# Mutating a minibinder against a DUF5076 domain-containing protein

The target, a DUF5076 domain-containing protein from Enterobacteriaceae: MSEAQEEMGPESGASRGEPLPASELADLAANVSGRPSPAVVWNNADRAALAAEALWFFAERTGLANDSEEMVTVIIDFLADLMHLCKQAGITTPQINGLMMLMMAAEMHVEMEEGEIG

The starting design, a 68-residue minibinder: MTVQEQFDALADAWFAGAREIKAAYPPGSPERRRRLDALTERDFAKIRPFLRANGLARFEPLFTYPPR

The predicted pose of the binder on its target:
């Protein structure tokens, strides 16, 4: 219990604006990976950890789970693949960019659930 | 206006209303939640018929309230 931790506050290097590595996805995923079936309610941190679990699986399958990749690289490659999926599945059509519609809907739900604090 | 532009306008109205509510009521207050719920119910009820009218009815569940 020696939180000599670090100097003054409980702040970590990530909160100081340093790029987050792709391996942070695995660390976040560990918060939920050994847990039994979900309880009735997941909190927002659990939901973020579940997203991290899926993204880490994607990173492993696509060769992005290595020492030099940044988390945002994994996320943007995943989003690009979602654009392909949405076109193939007919979610994106000539009338409407379906992925952008899904992103707006997701943002609305995030804002309704809590906004920024999880 | 294109279908995309019409959808964007409906979504922008929700975001503008949500921004106003959040500026007026602090995080965690019951009034903030009640007003966000009412805004969502009102605006989703506009988005769903728009989607039906444009052959996009399969996307209505994205805009169903209450969200749980």
């Amino acid at each position: 219990m020696s939180e000599a931790q670090e100097e003054m506050g409980p702040e970590s290097g990530a909160s100081r604006g340093e790029p987050l590595p792709a391996s942070e996805l695995a660390d976040l995923a560990a918060n939920v990976s050994g847990r039994p079936s979900p309880a009735v309610v997941w909190n927002n941190a659990d939901r973020a950890a579940l997203a991290a679990e899926a993204l880490w699986f994607f990173a492993e399958r696509t060769g992005l789970a290595n020492d030099s990749e940044e988390m945002v690289t994994v996320i943007i490659d995943f989003l690009a693949d979602l654009m392909h999926l949405c076109k193939q599945a007919g979610i994106t059509t000539p009338q409407i960019n379906g992925l952008m519609m899904l992103m707006m809907a997701a943002e609305m739900h995030v804002e309704m659930e809590e906004g920024e604090i999880g | 206006m294109t279908v995309q532009e019409q959808f964007d306008a409906l979504a922008d109205a929700w975001f503008a209303g949500a921004r106003e509510i959040k500026a007026a009521y602090p995080p965690g207050s019951p009034e903030r939640r009640r007003r966000l719920d009412a805004l969502t119910e009102r605006d989703f009820a506009k988005i769903r018929p728009f989607l039906r009218a444009n052959g996009l009815a399969r996307f209505e569940p994205l805009f169903t309230y209450p969200p749980r």

The site centered on a target helix bearing Met101, Met104, Met108 and Met112, with Glu107 and Glu111 alongside. Before it lay a loop containing Gly90, Ile91, Gln95, Ile96 and Asn97. The three-helix binder met this surface mainly with its first and third helices.

All structures and changes in binding came from a computer model, with nothing measured at the bench. Each step mutated the baseline, meaning the best design so far.

## 1. Position 62

Proline in place of the binder's Leu62 was disfavored by the calculation. The leucine, in helix 3, had packed against the target's Leu102, whereas proline only grazed Ala105, and the binder shifted. Proline lacks a backbone NH and may also have strained the helix.

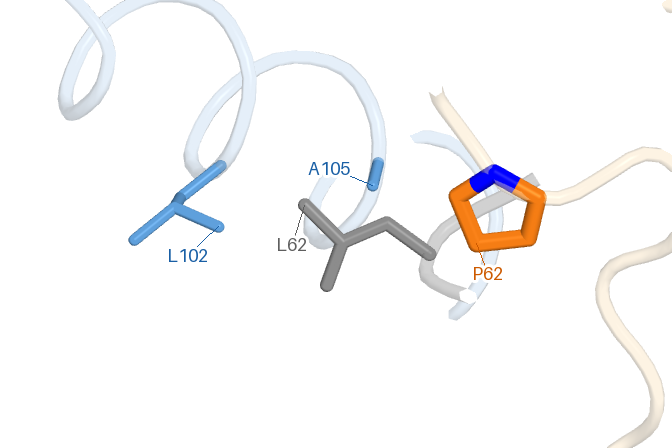
Proline in place of Leu62 near the target's Leu102 and Ala105, with the old side chain gray, the new one orange and target residues blue. These views use one predicted model apiece and draw its polar contacts as dashes; the text counts only contacts that most of the models share.

## 2. Positions 3 and 4

Threonines in place of both Val3 and Gln4 were strongly disfavored, and the model could no longer place the binder reliably. In helix 1, Val3 had only brushed the target's Gln95, while Gln4 had rested on Ile96 and hydrogen-bonded to the Asn97 backbone. Gln4 had more to lose, although this pair could not assign blame.

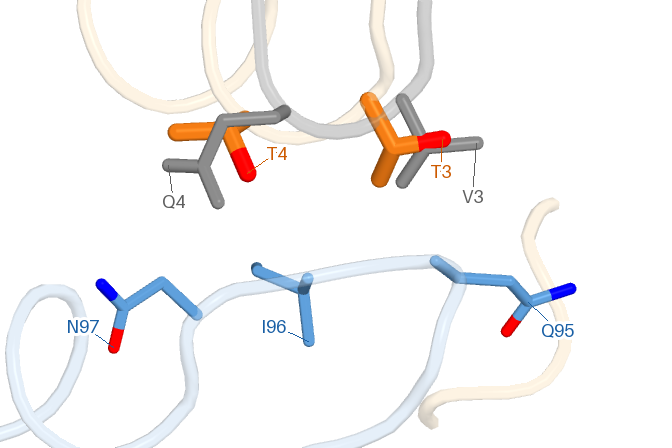
Threonines in place of Val3 and Gln4, by the target's Gln95, Ile96 and Asn97.

## 3. Position 44

The calculation favored methionine in place of Phe44, and this became the baseline. The ring, in helix 2, had touched the target's Met108 and Met112; methionine kept only Met108. The binder's Trp14 traded Met112 for Met104 and Glu107, and Gln4 gained a backbone hydrogen bond with the target's Gln95. A more flexible side chain may have let helix 1 settle differently.

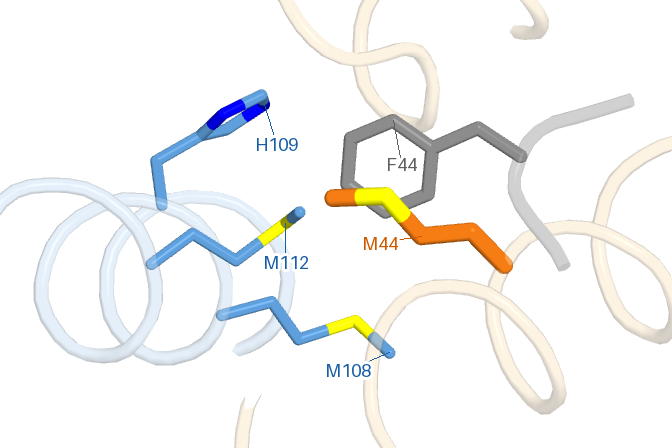
Methionine in place of Phe44, with the target's Met108, His109 and Met112.

## 4. Position 56

Aspartate in place of Leu56 was heavily disfavored, leaving no dependable model of the complex. This helix 3 leucine had covered the target's Ile96. A carboxylate there would probably have to shed water without finding a polar partner.

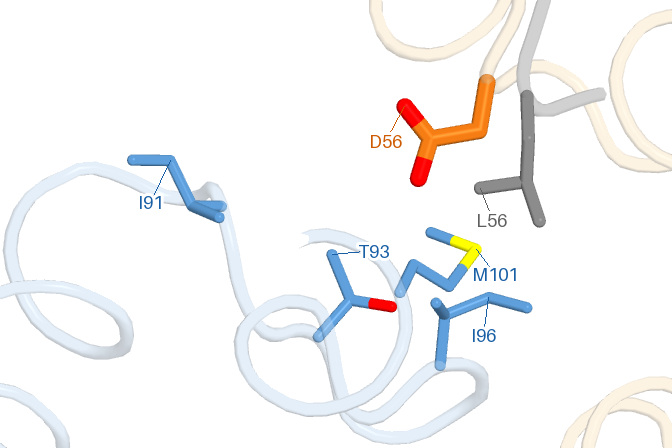
Aspartate in place of Leu56, among the target's Ile91, Thr93, Ile96 and Met101.

## 5. Positions 33 and 62

Lysine in place of Arg33, with arginine in place of Leu62, was strongly disfavored, and the binder's placement became uncertain. Arg33, in helix 2, had hydrogen-bonded to the target's Glu111 backbone. Leu62 had packed on Leu102 and made a backbone hydrogen bond to His109. Lysine's shorter reach or a charge beside Leu102 could each have been responsible.

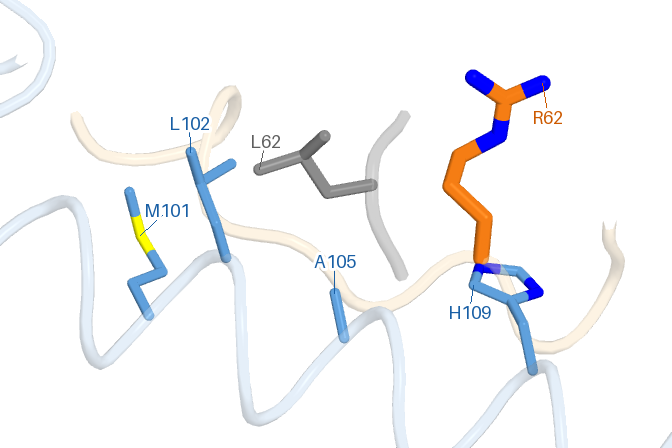
Arginine in place of Leu62, overlaid on the earlier pose, with the target's Met101, Leu102, Ala105 and His109.

## 6. Positions 13 and 66

Aspartate in place of Ala13 and arginine in place of Pro66 were together favored, and both were carried forward. Position 13, in helix 1, made no lasting target contact before or after. In the binder's tail, Arg66 formed a backbone hydrogen bond to the target's His109 that proline had not, while Leu62 lost its own. The binder's Arg32 also gained a salt bridge to Glu114. Removing proline plausibly freed the tail, but neither mutation was tested alone.

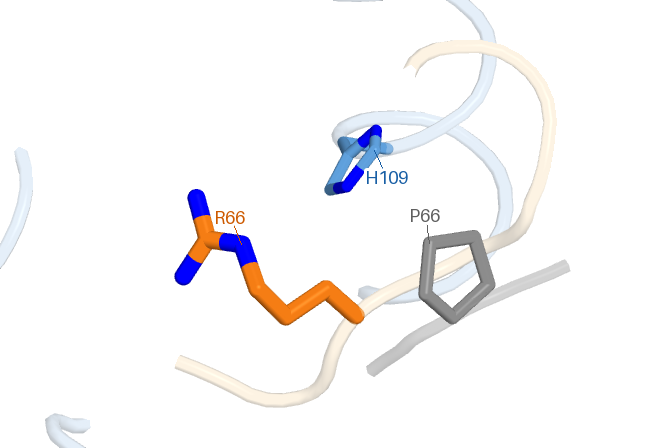
Arginine in place of Pro66, beside the target's His109.

## 7. Positions 58 and 59

The calculation disfavored lysine in place of Arg58 combined with leucine in place of Phe59. Lysine did not reproduce arginine's hydrogen bond to the target's Gly90 backbone, and leucine kept Met101 but lost Ile91. Both mutations looked conservative, yet each removed a link between helix 3 and the target loop.

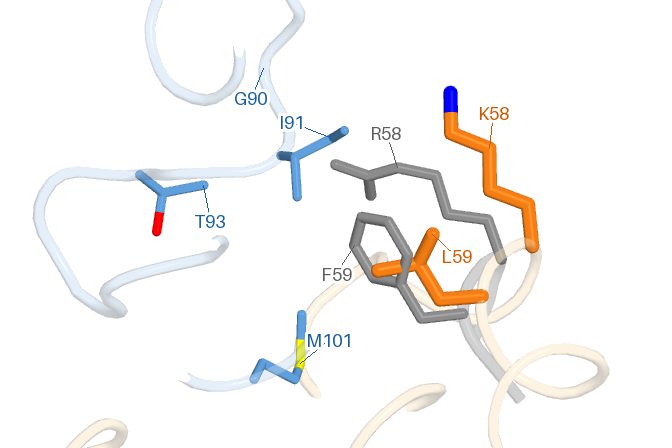
Lysine in place of Arg58 and leucine in place of Phe59, near the target's Gly90, Ile91, Thr93 and Met101.

## 8. Positions 11 and 32

Valine in place of Ala11, with tyrosine in place of Arg32, was disfavored. Valine still packed on the target's Met104, but the binder's nearby Trp14 lost that contact, perhaps through crowding. In helix 2, tyrosine exchanged the Glu114 salt bridge for hydrogen bonds to Glu111, giving up a positive charge beside an acidic patch. Either mutation could have been costly.

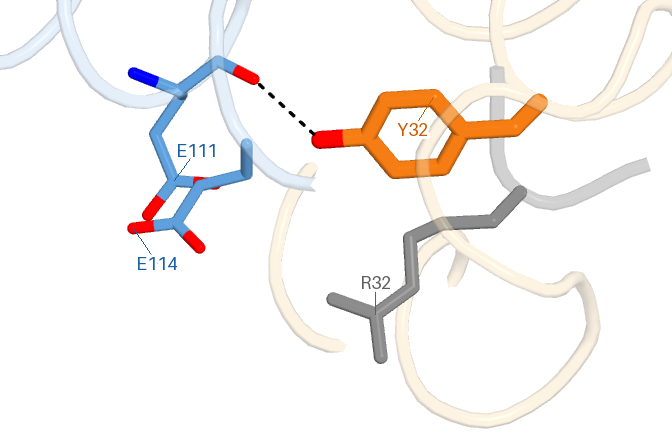
Tyrosine in place of Arg32, with the target's Glu111 and Glu114.

## 9. Positions 7 and 62

Aspartate in place of Phe7, plus phenylalanine in place of Leu62, was sharply disfavored. Phe7 had spanned the target's Ile96, Met101 and Met104 from helix 1; aspartate merely skimmed Met100 and Met101. Position 62 made only glancing contacts before and after, so losing the ring from that hydrophobic patch seemed the likelier cause.

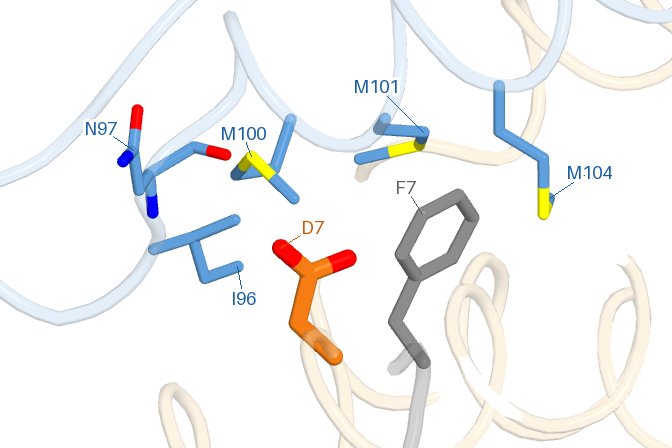
Aspartate in place of Phe7, facing the target's Ile96, Asn97, Met100, Met101 and Met104.

## 10. Positions 58 and 59

Glutamate in place of Arg58, with leucine in place of Phe59, was strongly disfavored by the calculation. The target's Gly90 and Ile91 were lost as in step 7, and the binder's Gln4 and Phe7 also left Ile96. The two variants differed only at position 58, so glutamate accounted for the extra penalty, possibly because it cannot donate a hydrogen bond and would repel a backbone carbonyl.

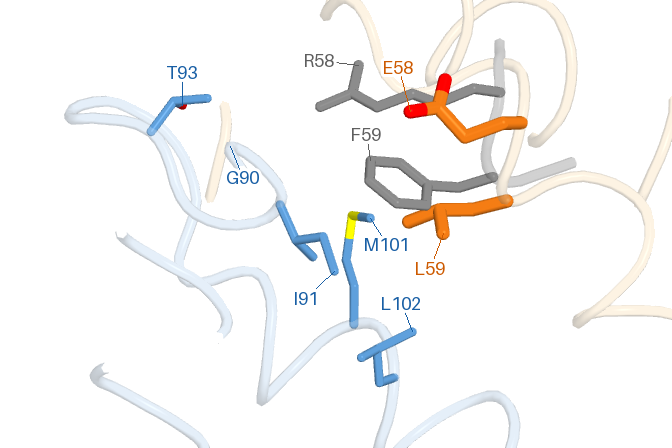
Glutamate in place of Arg58 and leucine in place of Phe59, near the target's Gly90, Ile91, Thr93, Met101 and Leu102.

## 11. Positions 15 and 35

The calculation favored arginine in place of Phe15 together with glutamine in place of Arg35, making this the new baseline. Phe15, in helix 1, had lain against the target's Met104 and Glu107. Arginine instead formed a salt bridge with Glu107, a natural match for an acidic neighbor. Position 35, in helix 2, had no persistent target contact in either form. The binder's Gly28 also gained a backbone hydrogen bond with Glu114.

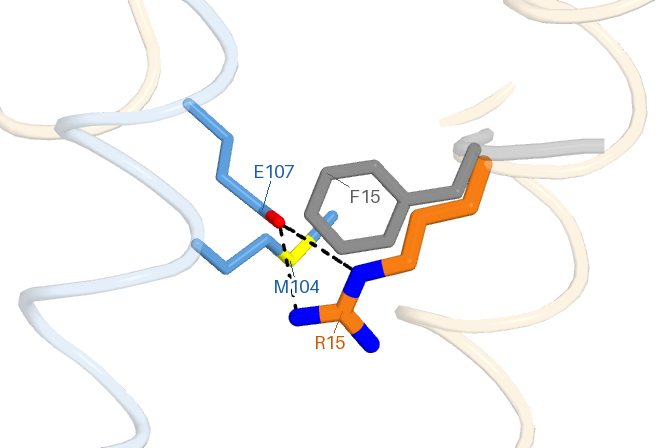
Arginine in place of Phe15, with the target's Met104 and Glu107.

## 12. Positions 22 and 65

Asparagine in place of Lys22 and leucine in place of Tyr65 were neither favored nor disfavored, so the baseline stood. In helix 1, salt bridges to the target's Glu111 and Glu114 gave way to a hydrogen bond with Glu111. In the tail, leucine lost tyrosine's hydrogen bond to Glu113 but added packing on Met108. A new salt bridge from the binder's Arg32 to Glu111 may have helped offset the losses.

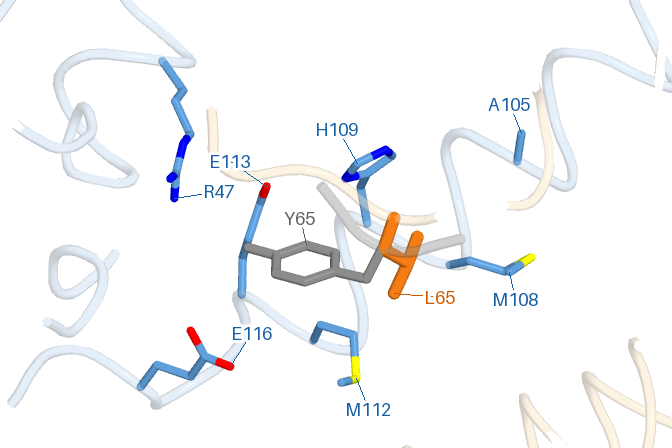
Leucine in place of Tyr65, among the target's Arg47, Ala105, Met108, His109, Met112, Glu113 and Glu116.

## 13. Position 15

Restoring phenylalanine in place of Arg15 was disfavored. The ring returned to the target's Met104 and Glu107, but the salt bridge disappeared, as did backbone hydrogen bonds with Gln95 and Glu114. Because the binder's Gln35 remained, this isolated arginine's benefit and supported crediting it in step 11.

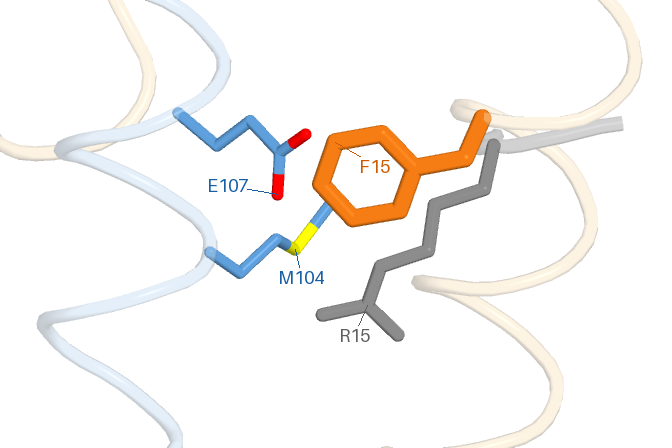
Phenylalanine in place of Arg15, with the target's Met104 and Glu107.

## 14. Positions 4 and 68

Glutamate in place of Gln4, paired with lysine in place of Arg68, was disfavored by the calculation. At the binder's C-terminus, lysine preserved arginine's contacts with the target's Trp42, Arg47 and Glu113. Glutamate, however, lost the hydrogen bonds with Gln95 and Asn97 and only grazed Ile96. That pointed to position 4, where a carboxylate lacks glutamine's hydrogen-bond donor.

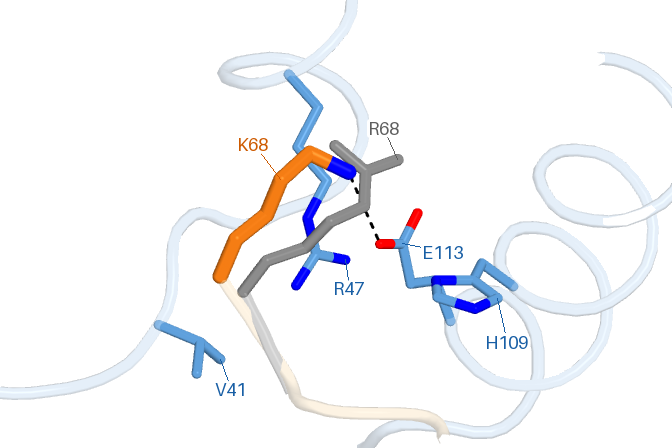
Lysine in place of Arg68, near the target's Val41, Arg47, His109 and Glu113.

## 15. Positions 51 and 67

The calculation was essentially indifferent to phenylalanine in place of Leu51 with alanine in place of Pro67, and neither was kept. The larger helix 2 side chain turned a light touch on the target's Met101 into packing, while position 67 still only brushed Val41. Added contact did not guarantee better predicted binding.

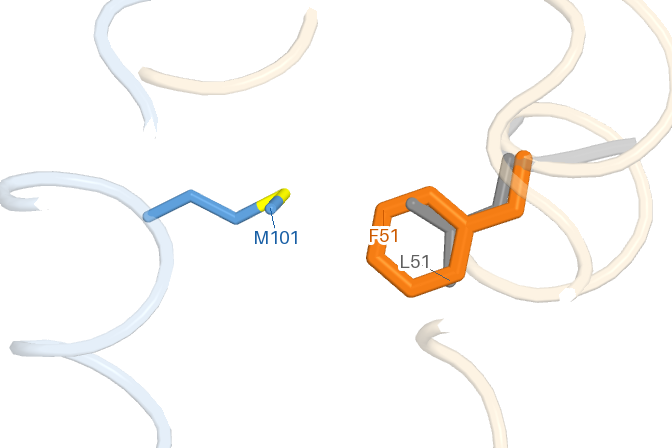
Phenylalanine in place of Leu51, beside the target's Met101.

## 16. Position 3

Phenylalanine in place of Val3 was strongly disfavored. Valine had packed on the target's Gln95, and the ring reached Ile96 as well. The binder's Gln4, however, lost its contacts with Gln95, Ile96 and Asn97, suggesting that the added bulk displaced a more valuable neighbor.

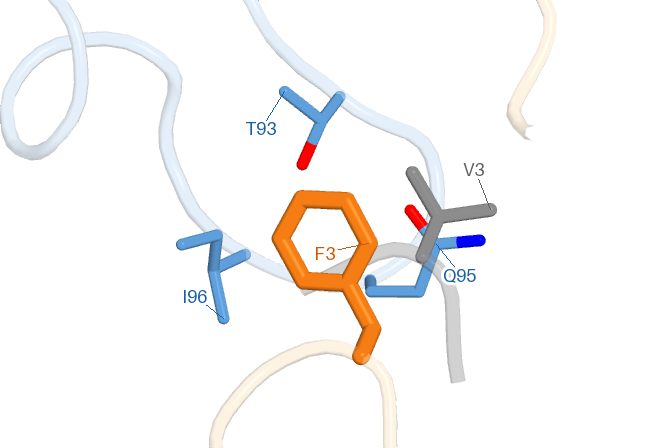
Phenylalanine in place of Val3, by the target's Thr93, Gln95 and Ile96.

## 17. Position 3

Threonine in place of Val3 left the calculated outcome about the same and was not adopted. Similar in shape to valine, it packed on the target's Gln95 too, so size seemed to matter more than polarity here. This also implicated the Gln4 mutation in step 2, although the baseline had since changed.

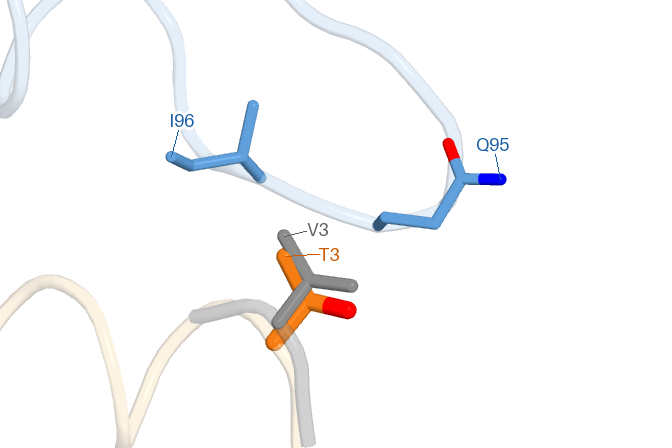
Threonine in place of Val3, by the target's Gln95 and Ile96.

## 18. Positions 4 and 22

Asparagine in place of Gln4, with leucine in place of Lys22, was disfavored. Asparagine retained glutamine's contacts with the target's Gln95, Ile96 and Asn97. Leucine lost both salt bridges and hardly reached Glu111. Since those bridges had also vanished in step 12 without a net penalty, the cause may have been leucine's inability to hydrogen-bond or a subtler cost of shortening position 4.

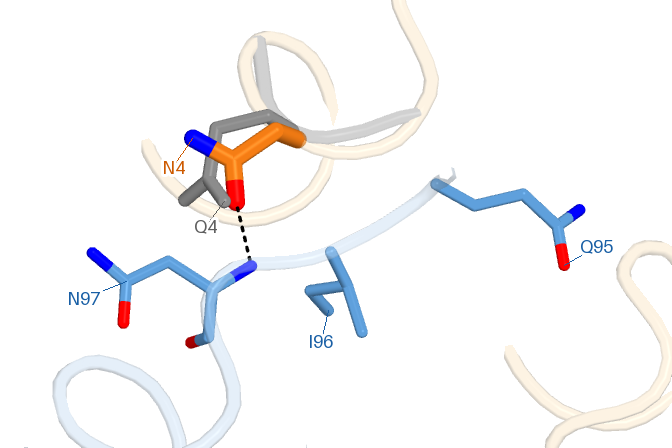
Asparagine in place of Gln4, with the target's Gln95, Ile96 and Asn97.

## What the target wants from a binder

The best design came from step 11 and carried Asp13, Arg15, Gln35, Met44 and Arg66. The calculation favored it strongly over the start and modelled its interface with confidence.

Its sequence: MTVQEQFDALADDWRAGAREIKAAYPPGSPERRRQLDALTERDMAKIRPFLRANGLARFEPLFTYRPR

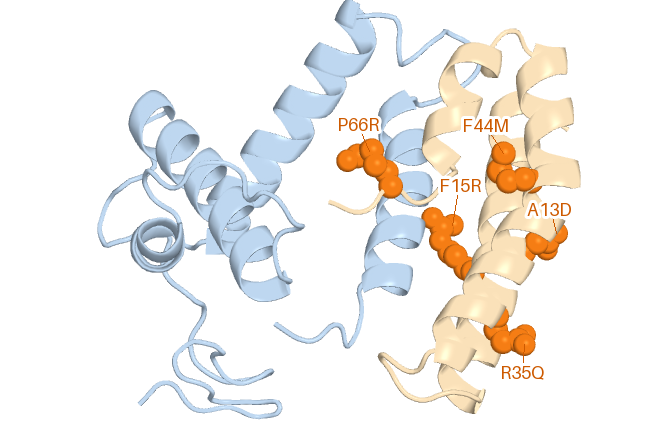
The whole final complex, with the target pale blue, the binder pale orange and side chains that differ from the start as orange spheres.

The predictions favored a hydrophobic core. The binder's Phe7, Leu56 and Phe59 covered the target's Ile91, Ile96 and Met101, while Ala11, Trp14 and Phe63 lay along Met104 and its neighbors. Flexible methionine was preferred to phenylalanine at binder position 44.

Around this core, the predictions favored specific polar partners. At the target loop, these were the binder's Gln4 and Arg58, bonding to the backbone, with a small residue at position 3. Along the acidic edge, Arg15 facing the target's Glu107 had the clearest support. The binder's Lys22 and Arg32 paired with Glu111 or Glu114, and its tail met His109 and Glu113, though their separate contributions were unresolved.

The predictions argued against bulk at binder position 3, proline at 62, and acidic residues at 56 or 58, and probably at 4 or 7, where a charge would meet hydrophobic surface or backbone carbonyls.